The target is the transcription factor YjjQ from Serratia.

Target sequence: MLGIMIKDNNAAYALGLRLGLEQAFSSCAQTVKYFDFADDAWCCDIIFQQIDPGTDCLLATPYIQQGFKGIFFPIVERDTNEKGKNEVCECLRHFPIIFRDEPLGTVVDRVVRQLECRDRVKHVEHDSIMTKSCCVCGRLRLSTNEMKVIKLLSKEYSLTRISYVLKKSVKTVFTQKKSAMKKLNLKSNQELYSFIINNKEMIGLF

Starting nanobody, numbered sequentially rather than by an antibody scheme: DVQLQESGGGLVQAGGSLRLSCAASGSVSSFFRMGWWRQAPGKEREFVARISNDGSTNLADSVKGRFTISIDSAENTLALQMNRLKPEDTAVYYCFAVDDKKYWGQGTQVTVSS

A model of the two together, with the target as the first chain:
Amino acid sequence: MLGIMIKDNNAAYALGLRLGLEQAFSSCAQTVKYFDFADDAWCCDIIFQQIDPGTDCLLATPYIQQGFKGIFFPIVERDTNEKGKNEVCECLRHFPIIFRDEPLGTVVDRVVRQLECRDRVKHVEHDSIMTKSCCVCGRLRLSTNEMKVIKLLSKEYSLTRISYVLKKSVKTVFTQKKSAMKKLNLKSNQELYSFIINNKEMIGLF
Amino acid sequence: DVQLQESGGGLVQAGGSLRLSCAASGSVSSFFRMGWWRQAPGKEREFVARISNDGSTNLADSVKGRFTISIDSAENTLALQMNRLKPEDTAVYYCFAVDDKKYWGQGTQVTVSS
């Protein structure tokens, strides 16, 4: 039995991927179980995660902290602008990337193939991919304090309440909020709250 | 509903060993996954180790090389062998199991003194 998680806001795509995988694994007499919640990552062998622009360095790190040891497939929108040929973050190039415009049959075949390679290559280390540093996109990596601020904001804490919880000045908390927003390429509070809503389960793992 | 009961916790000196056991009201081999989480005072729960029904194991980096997780089919228990214990291993250790639902034990206290 394989544990599978699909985290994608496009419900039609997520359903199509789920059905394609079920059909492929059924032909191999392989049963699958789906998990819907990010804190179930420890149950999973495979995680598919939609990657929003500017969040590339979130990657599988929260899942690894929950005990995930399987294969991580980032789902990425393909940039149609040829001038932006380096639109994929360097950190993502270490993962088997799925582009959303790929035919699902091709995606399913690659997933099955990647799973077989993972079983044969037991020495593939998540540690080198899961390092906290990113040489190309250092701005996308949040500090421990910045992650704590974002987590408390996702719980609807005011900056004043966060300052008491973290034993820091309100000015320090505000600076860490702004630094986190810059690293996530979020230009306004509206964008910050949209990011929090779309990533609430993952941010809960911070 | 499945009942999980931990045993084997206690007080041990640093560098010592403990063996935790988790008994289930059903067959331990019937679960998709079983494992251990721990919670130190004032901290969130932390993953320790898991074992799958195919016998594969995964351990947290903080315990890798010191802890071993296994199924004892004869005793119908999940076991956690904890070697070279450190004071930071002090926590309540929870057994967990997954099939169609998630099940948690009541926890057993492990205290490592210097």

All structures and effects on binding described here are computed predictions, not laboratory measurements.

## Trial 1: F96→A

F96→A removes an aromatic ring from CDR3 of the starting binder, which has no reliable bound pose and hence no assignable contacts. The variant is predicted to bind far more avidly and becomes the baseline. A defined complex appears, with A96 against target W42. The small side chain probably leaves room for the tryptophan that phenylalanine denies it.

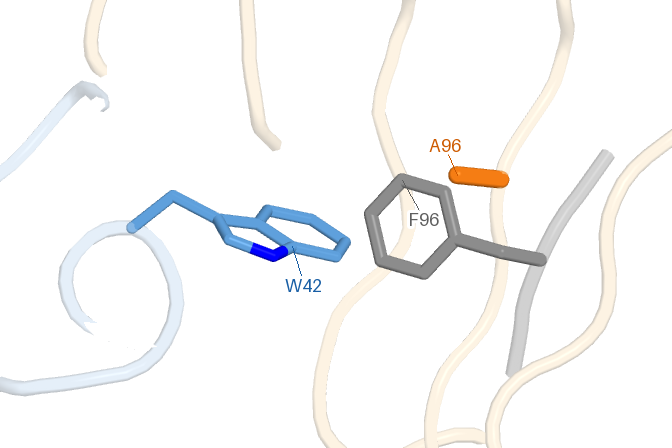
F96→A beside target W42, with the old side chain gray, the new one orange and the target blue. In every panel, a dashed line is a polar contact in that particular model; some don't hold up in repeat predictions, and the text doesn't count them.

## Trial 2: R33→F

R33→F replaces a CDR1 arginine that lies against target W42 and C43, hydrogen-bonds to the C43 backbone and forms a salt bridge with D45. In the model, this renders the binder far less sticky, and the baseline stands. No dependable pose remains, plausibly because nothing in this background compensates for the lost polar contacts.

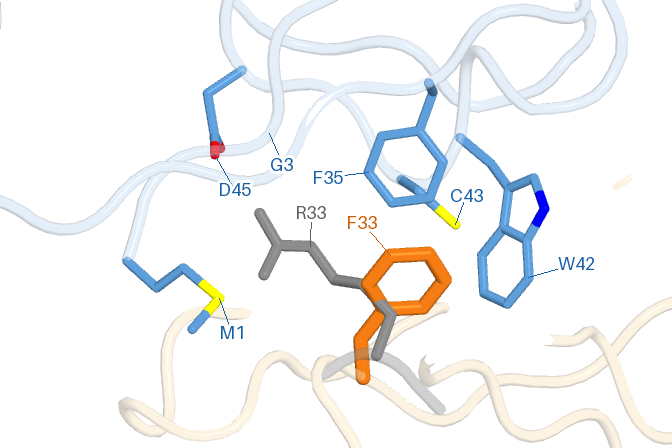
R33→F laid onto the baseline pose, near target W42, C43 and D45.

## Trial 3: D100→E

D100→E lengthens a CDR3 acid that only grazes target K33. The modeled complex is essentially unaffected, so D100 is retained. Glutamate is just as marginal a neighbor of K33, suggesting that extra reach offers little here.

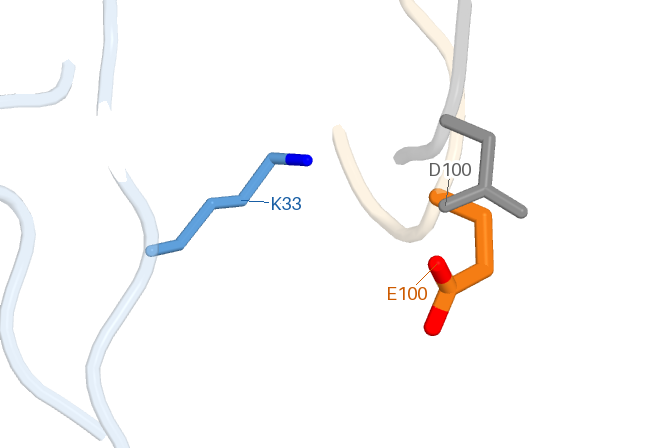
D100→E beside target K33.

## Trial 4: R50→H/V98→I/D100→P/K102→R

In CDR2, R50 rests on target W42, hydrogen-bonds to the W42 and C44 backbones and pairs with D45. In CDR3, V98 contacts target F35, W42 and C43, D100 brushes target K33, and K102 forms a salt bridge with target D40. The combined change seems to hurt predicted binding badly and is discarded. The binder has no settled placement. Histidine, shorter and mostly neutral, is unlikely to reproduce the arginine's bonds, but the four effects cannot be separated.

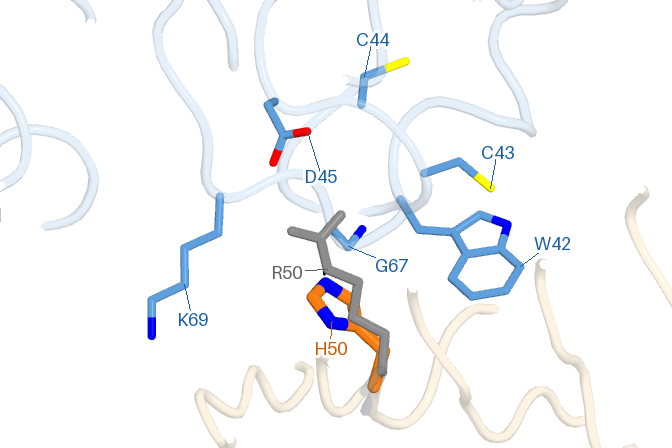
R50→H with nearby target residues, including W42, C44 and D45.

## Trial 5: F32→Y/R33→N/G35→L/R50→V

In CDR1, F32 contacts target M1, L2, G3, K33 and F35, while G35 scarcely reaches target W42. Binder R33 and R50 both engage target D45 and the preceding backbone. In predicted binding, this set is a large step backward, and the baseline is kept. No credible complex forms. Removing both partners of D45 is a likely cause, although crowding by leucine may contribute.

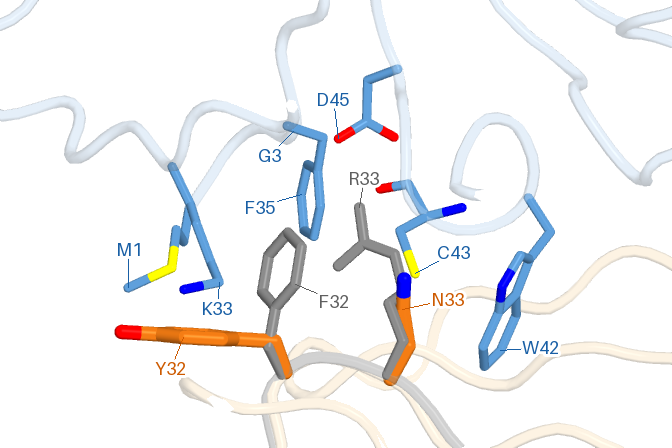
F32→Y/R33→N laid onto the baseline pose, near target M1, F35, C43 and D45.

## Trial 6: R33→Y

R33→Y puts a phenol in place of the arginine that contacts target W42, C43 and D45. This binder is expected to bind far less avidly than the baseline and is dropped. It cannot be placed reliably, so a hydroxyl on the ring apparently does not make up for the arginine's charge and hydrogen bonding.

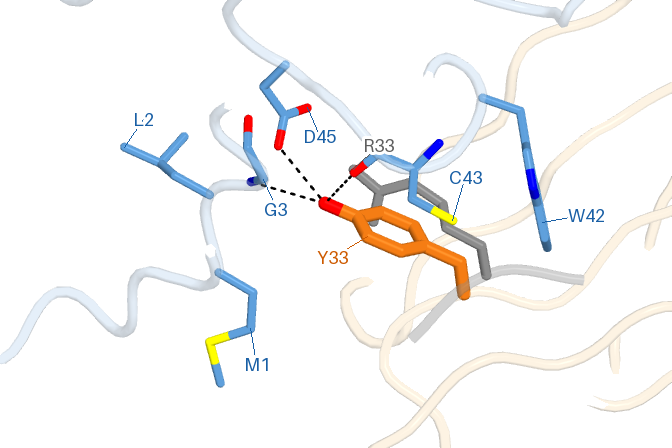
R33→Y near target W42, C43 and D45.

## Trial 7: R33→F/N53→S/A96→F/K101→D

These substitutions affect R33, a partner of target D45, and A96, which touches target W42, along with N53 in CDR2 and K101 in CDR3, which lack consistent contacts. Together they render the modeled binder far less sticky, and none is kept. No defined pose survives. Phenylalanine at either 33 or 96 is already unfavorable in this background, so the other two substitutions cannot be judged.

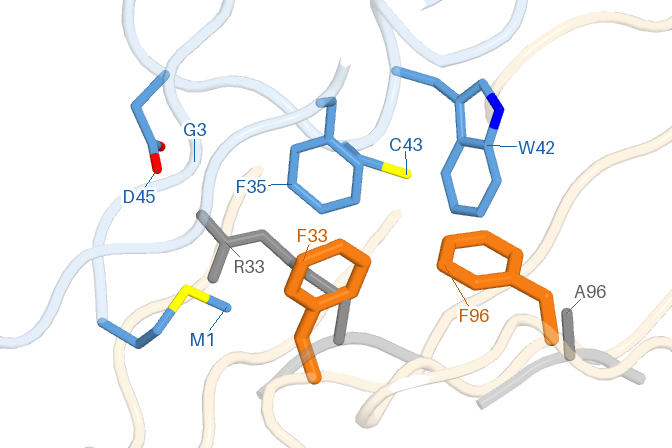
R33→F/A96→F near target F35, W42, C43 and D45.

## Trial 8: V98→L

V98→L enlarges the CDR3 side chain seated against target F35, W42 and C43. When it is modeled, the complex is destabilized, so valine stays. Leucine keeps those partners and adds target M1, but binder F32 loses target G3 and F35, and framework W37 loses target Q66. The extra bulk may push neighboring residues off the surface.

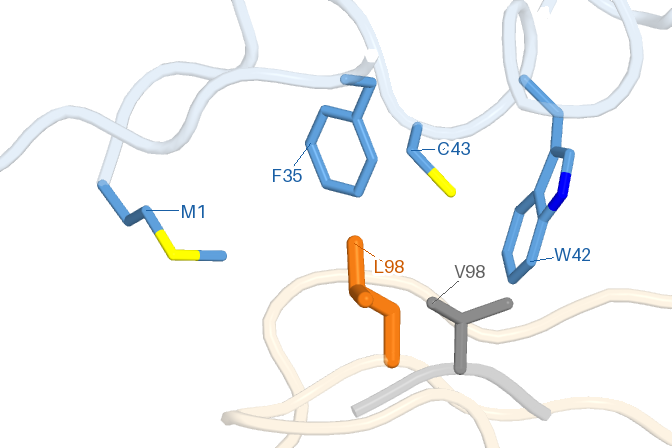
V98→L among target M1, F35, W42 and C43.

## Trial 9: F32→Y

F32→Y adds a hydroxyl to the CDR1 ring that covers target M1, L2, G3, K33 and F35. The change seems to do little to predicted binding, and F32 remains. Tyrosine retains packing only with M1 but hydrogen-bonds to target D45 and the G3 and C43 backbones. Binder R33 and R50 gain bonds to the target backbone, while D99 loses its backbone bond to target K33. Polar gains may roughly offset the losses.

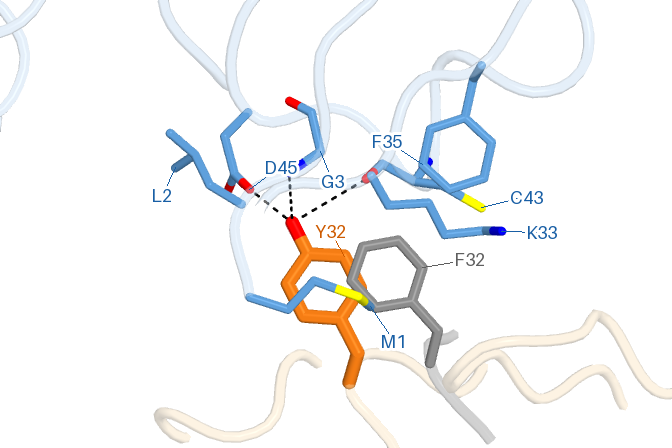
F32→Y near target M1, G3, C43 and D45.

## Trial 10: F32→N

F32→N exchanges the same ring, spanning the target's N-terminus, K33 and F35, for a small amide. In terms of predicted binding, it is a step backward and is not adopted. Asparagine touches only target M1, and the backbone hydrogen bond to target K33 passes from binder D99 to D100. Unlike tyrosine, it appears to give up packing with little in return.

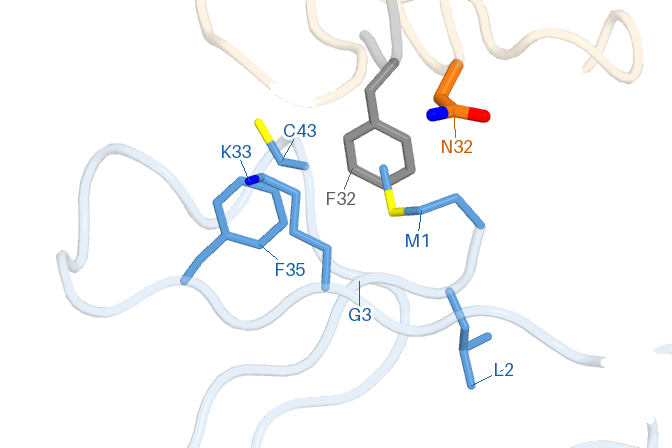
F32→N near target M1, K33 and F35.

## Trial 11: R33→F/S56→F/N58→V/K102→R

Binder R33 engages target W42, C43 and D45, and K102 pairs with target D40. In CDR2, S56 has no persistent contact, while N58 hydrogen-bonds to the target G67 backbone and leans on K69. With all four substitutions, the binder is predicted to bind more avidly and becomes the baseline.

The pose shifts. F33 now contacts target M1, K33, F35 and C43, F56 reaches target R118, and V58 and R102 retain target K69 and D40, respectively. Binder R50 gains contacts with target C43, and D54 bonds to the target M1 backbone. Binder F32 loses target G3 and F35, and E44 loses a salt bridge to target K151. Since R33→F alone is strongly unfavorable, its companions probably support a pose that accommodates the ring, though no single substitution can be credited.

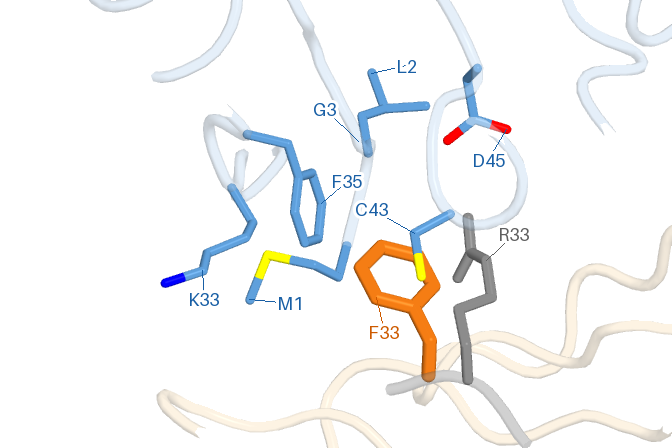
R33→F among target M1, K33, F35, C43 and D45.

## Trial 12: F33→M

F33→M replaces the ring contacting target M1, K33, F35 and C43 with a flexible thioether. This renders the binder less sticky in the prediction, so F33 is kept. Methionine touches only target W42 and C43, suggesting that this pose benefits from a broad ring extending toward M1 and F35.

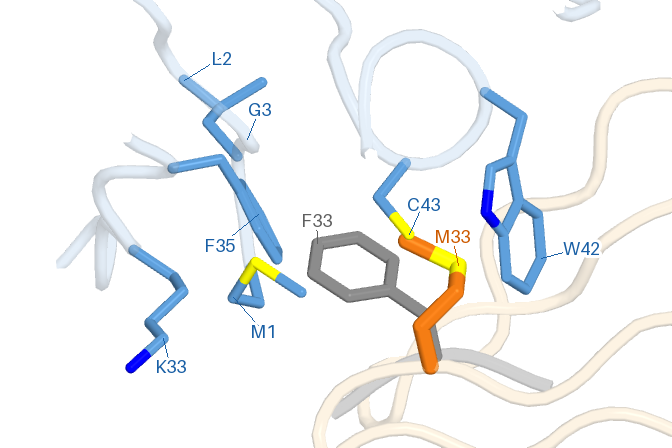
F33→M near target M1, F35, W42 and C43.

## Trial 13: F32→D

F32→D introduces an acid where the CDR1 ring now touches only target M1 and K33. The modeled complex is stabilized, and this variant becomes the baseline. Aspartate keeps both contacts and adds a salt bridge to K33. That lysine also gains a hydrogen bond with the binder D99 backbone and loses contact with binder F33. Charge pairing, unavailable to asparagine, is the likely benefit, and the shifted pose leaves less ring packing to sacrifice.

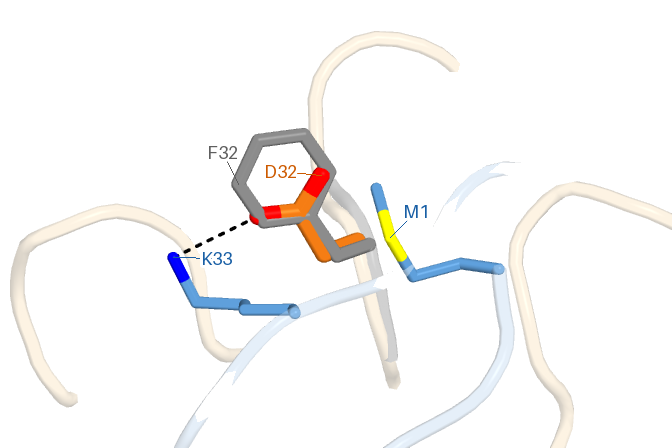
F32→D beside target M1 and K33.

## Trial 14: G35→F

G35→F adds a ring at a CDR1 position that just skims target W42. The change seems to hurt predicted binding, and glycine stays. The ring contacts target W42 and C43, but binder R50 stops packing against both, despite gaining a bond to the C44 backbone. Binder W37 also loses target Q66. The added bulk probably displaces more useful contacts.

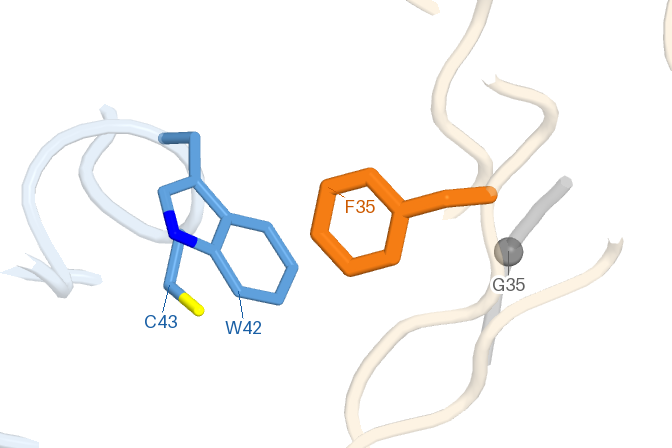
Binder G35→F beside target W42 and C43.

## Trial 15: R50→M

R50→M removes the CDR2 arginine that lies against target W42 and C43, bonds to their backbones and pairs with D45. For predicted binding, this is a large step backward, and R50 is retained. No trustworthy pose emerges, presumably because methionine supplies neither those hydrogen bonds nor the remaining salt bridge to D45.

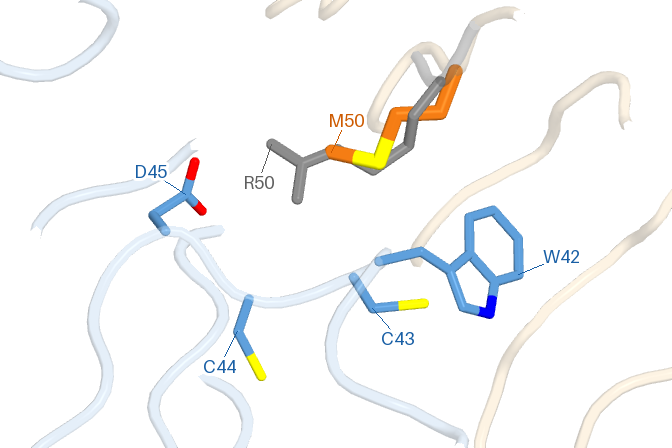
R50→M laid onto the baseline pose, near target W42, C43, C44 and D45.

## Trial 16: S52→Y

S52→Y enlarges a CDR2 residue in glancing contact with target M1. The variant is expected to bind far less avidly, and the baseline is unchanged. With no reliable complex, there are no new contacts to explain the loss, although tyrosine may simply be too large for the space.

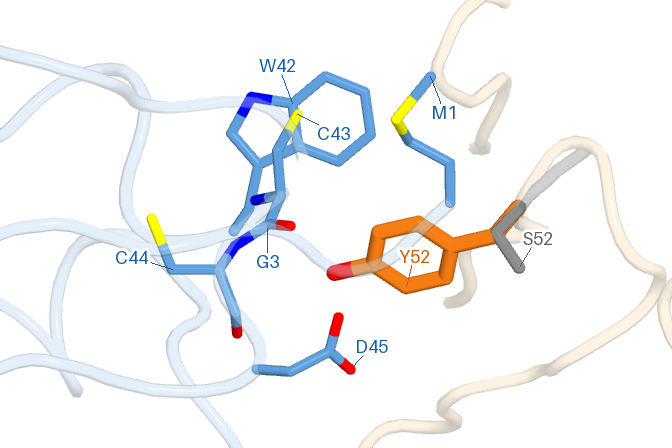
S52→Y laid onto the baseline pose, near target M1, G3, C43 and D45.

## Final design and target preferences

The best design carries F32→D/R33→F/S56→F/N58→V/F96→A/K102→R. It has a confidently modeled interface and is predicted to bind far better than the starting nanobody.

Final sequence: DVQLQESGGGLVQAGGSLRLSCAASGSVSSFDFMGWWRQAPGKEREFVARISNDGFTVLADSVKGRFTISIDSAENTLALQMNRLKPEDTAVYYCAAVDDKRYWGQGTQVTVSS

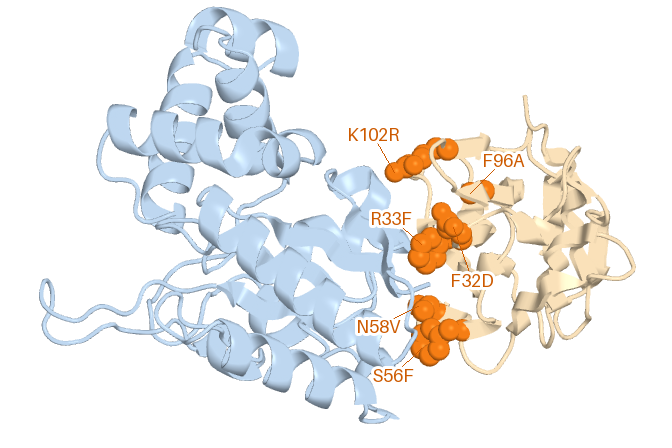
The final complex, with the target pale blue, the binder pale orange and side chains that differ from the start as orange spheres.

The predictions favor a close-fitting hydrophobic surface around target W42, formed by binder W37 and F47 in the framework, a small alanine at 96 and a compact valine at 98. They also favor arginine at binder position 50, which ties the target backbone and D45 into the interface. Binder position 33 depends on context: arginine suits the earlier pose, whereas phenylalanine against target M1, F35 and C43 is favored only in the background containing F56, V58 and R102.

Complementary charges surround this core. In the final model, binder D32 and D100 pair with target K33, R102 with target D40, and D61 with target K69, although D61 also lies near the like-charged target E125. Binder F56 now rests on target R120, and V58 on target K69.

The predictions disfavor the bulkier residues tried at binder positions 35, 52, 96 and 98, the loss of R50, and a residue at 32 that surrenders packing without gaining polar contacts.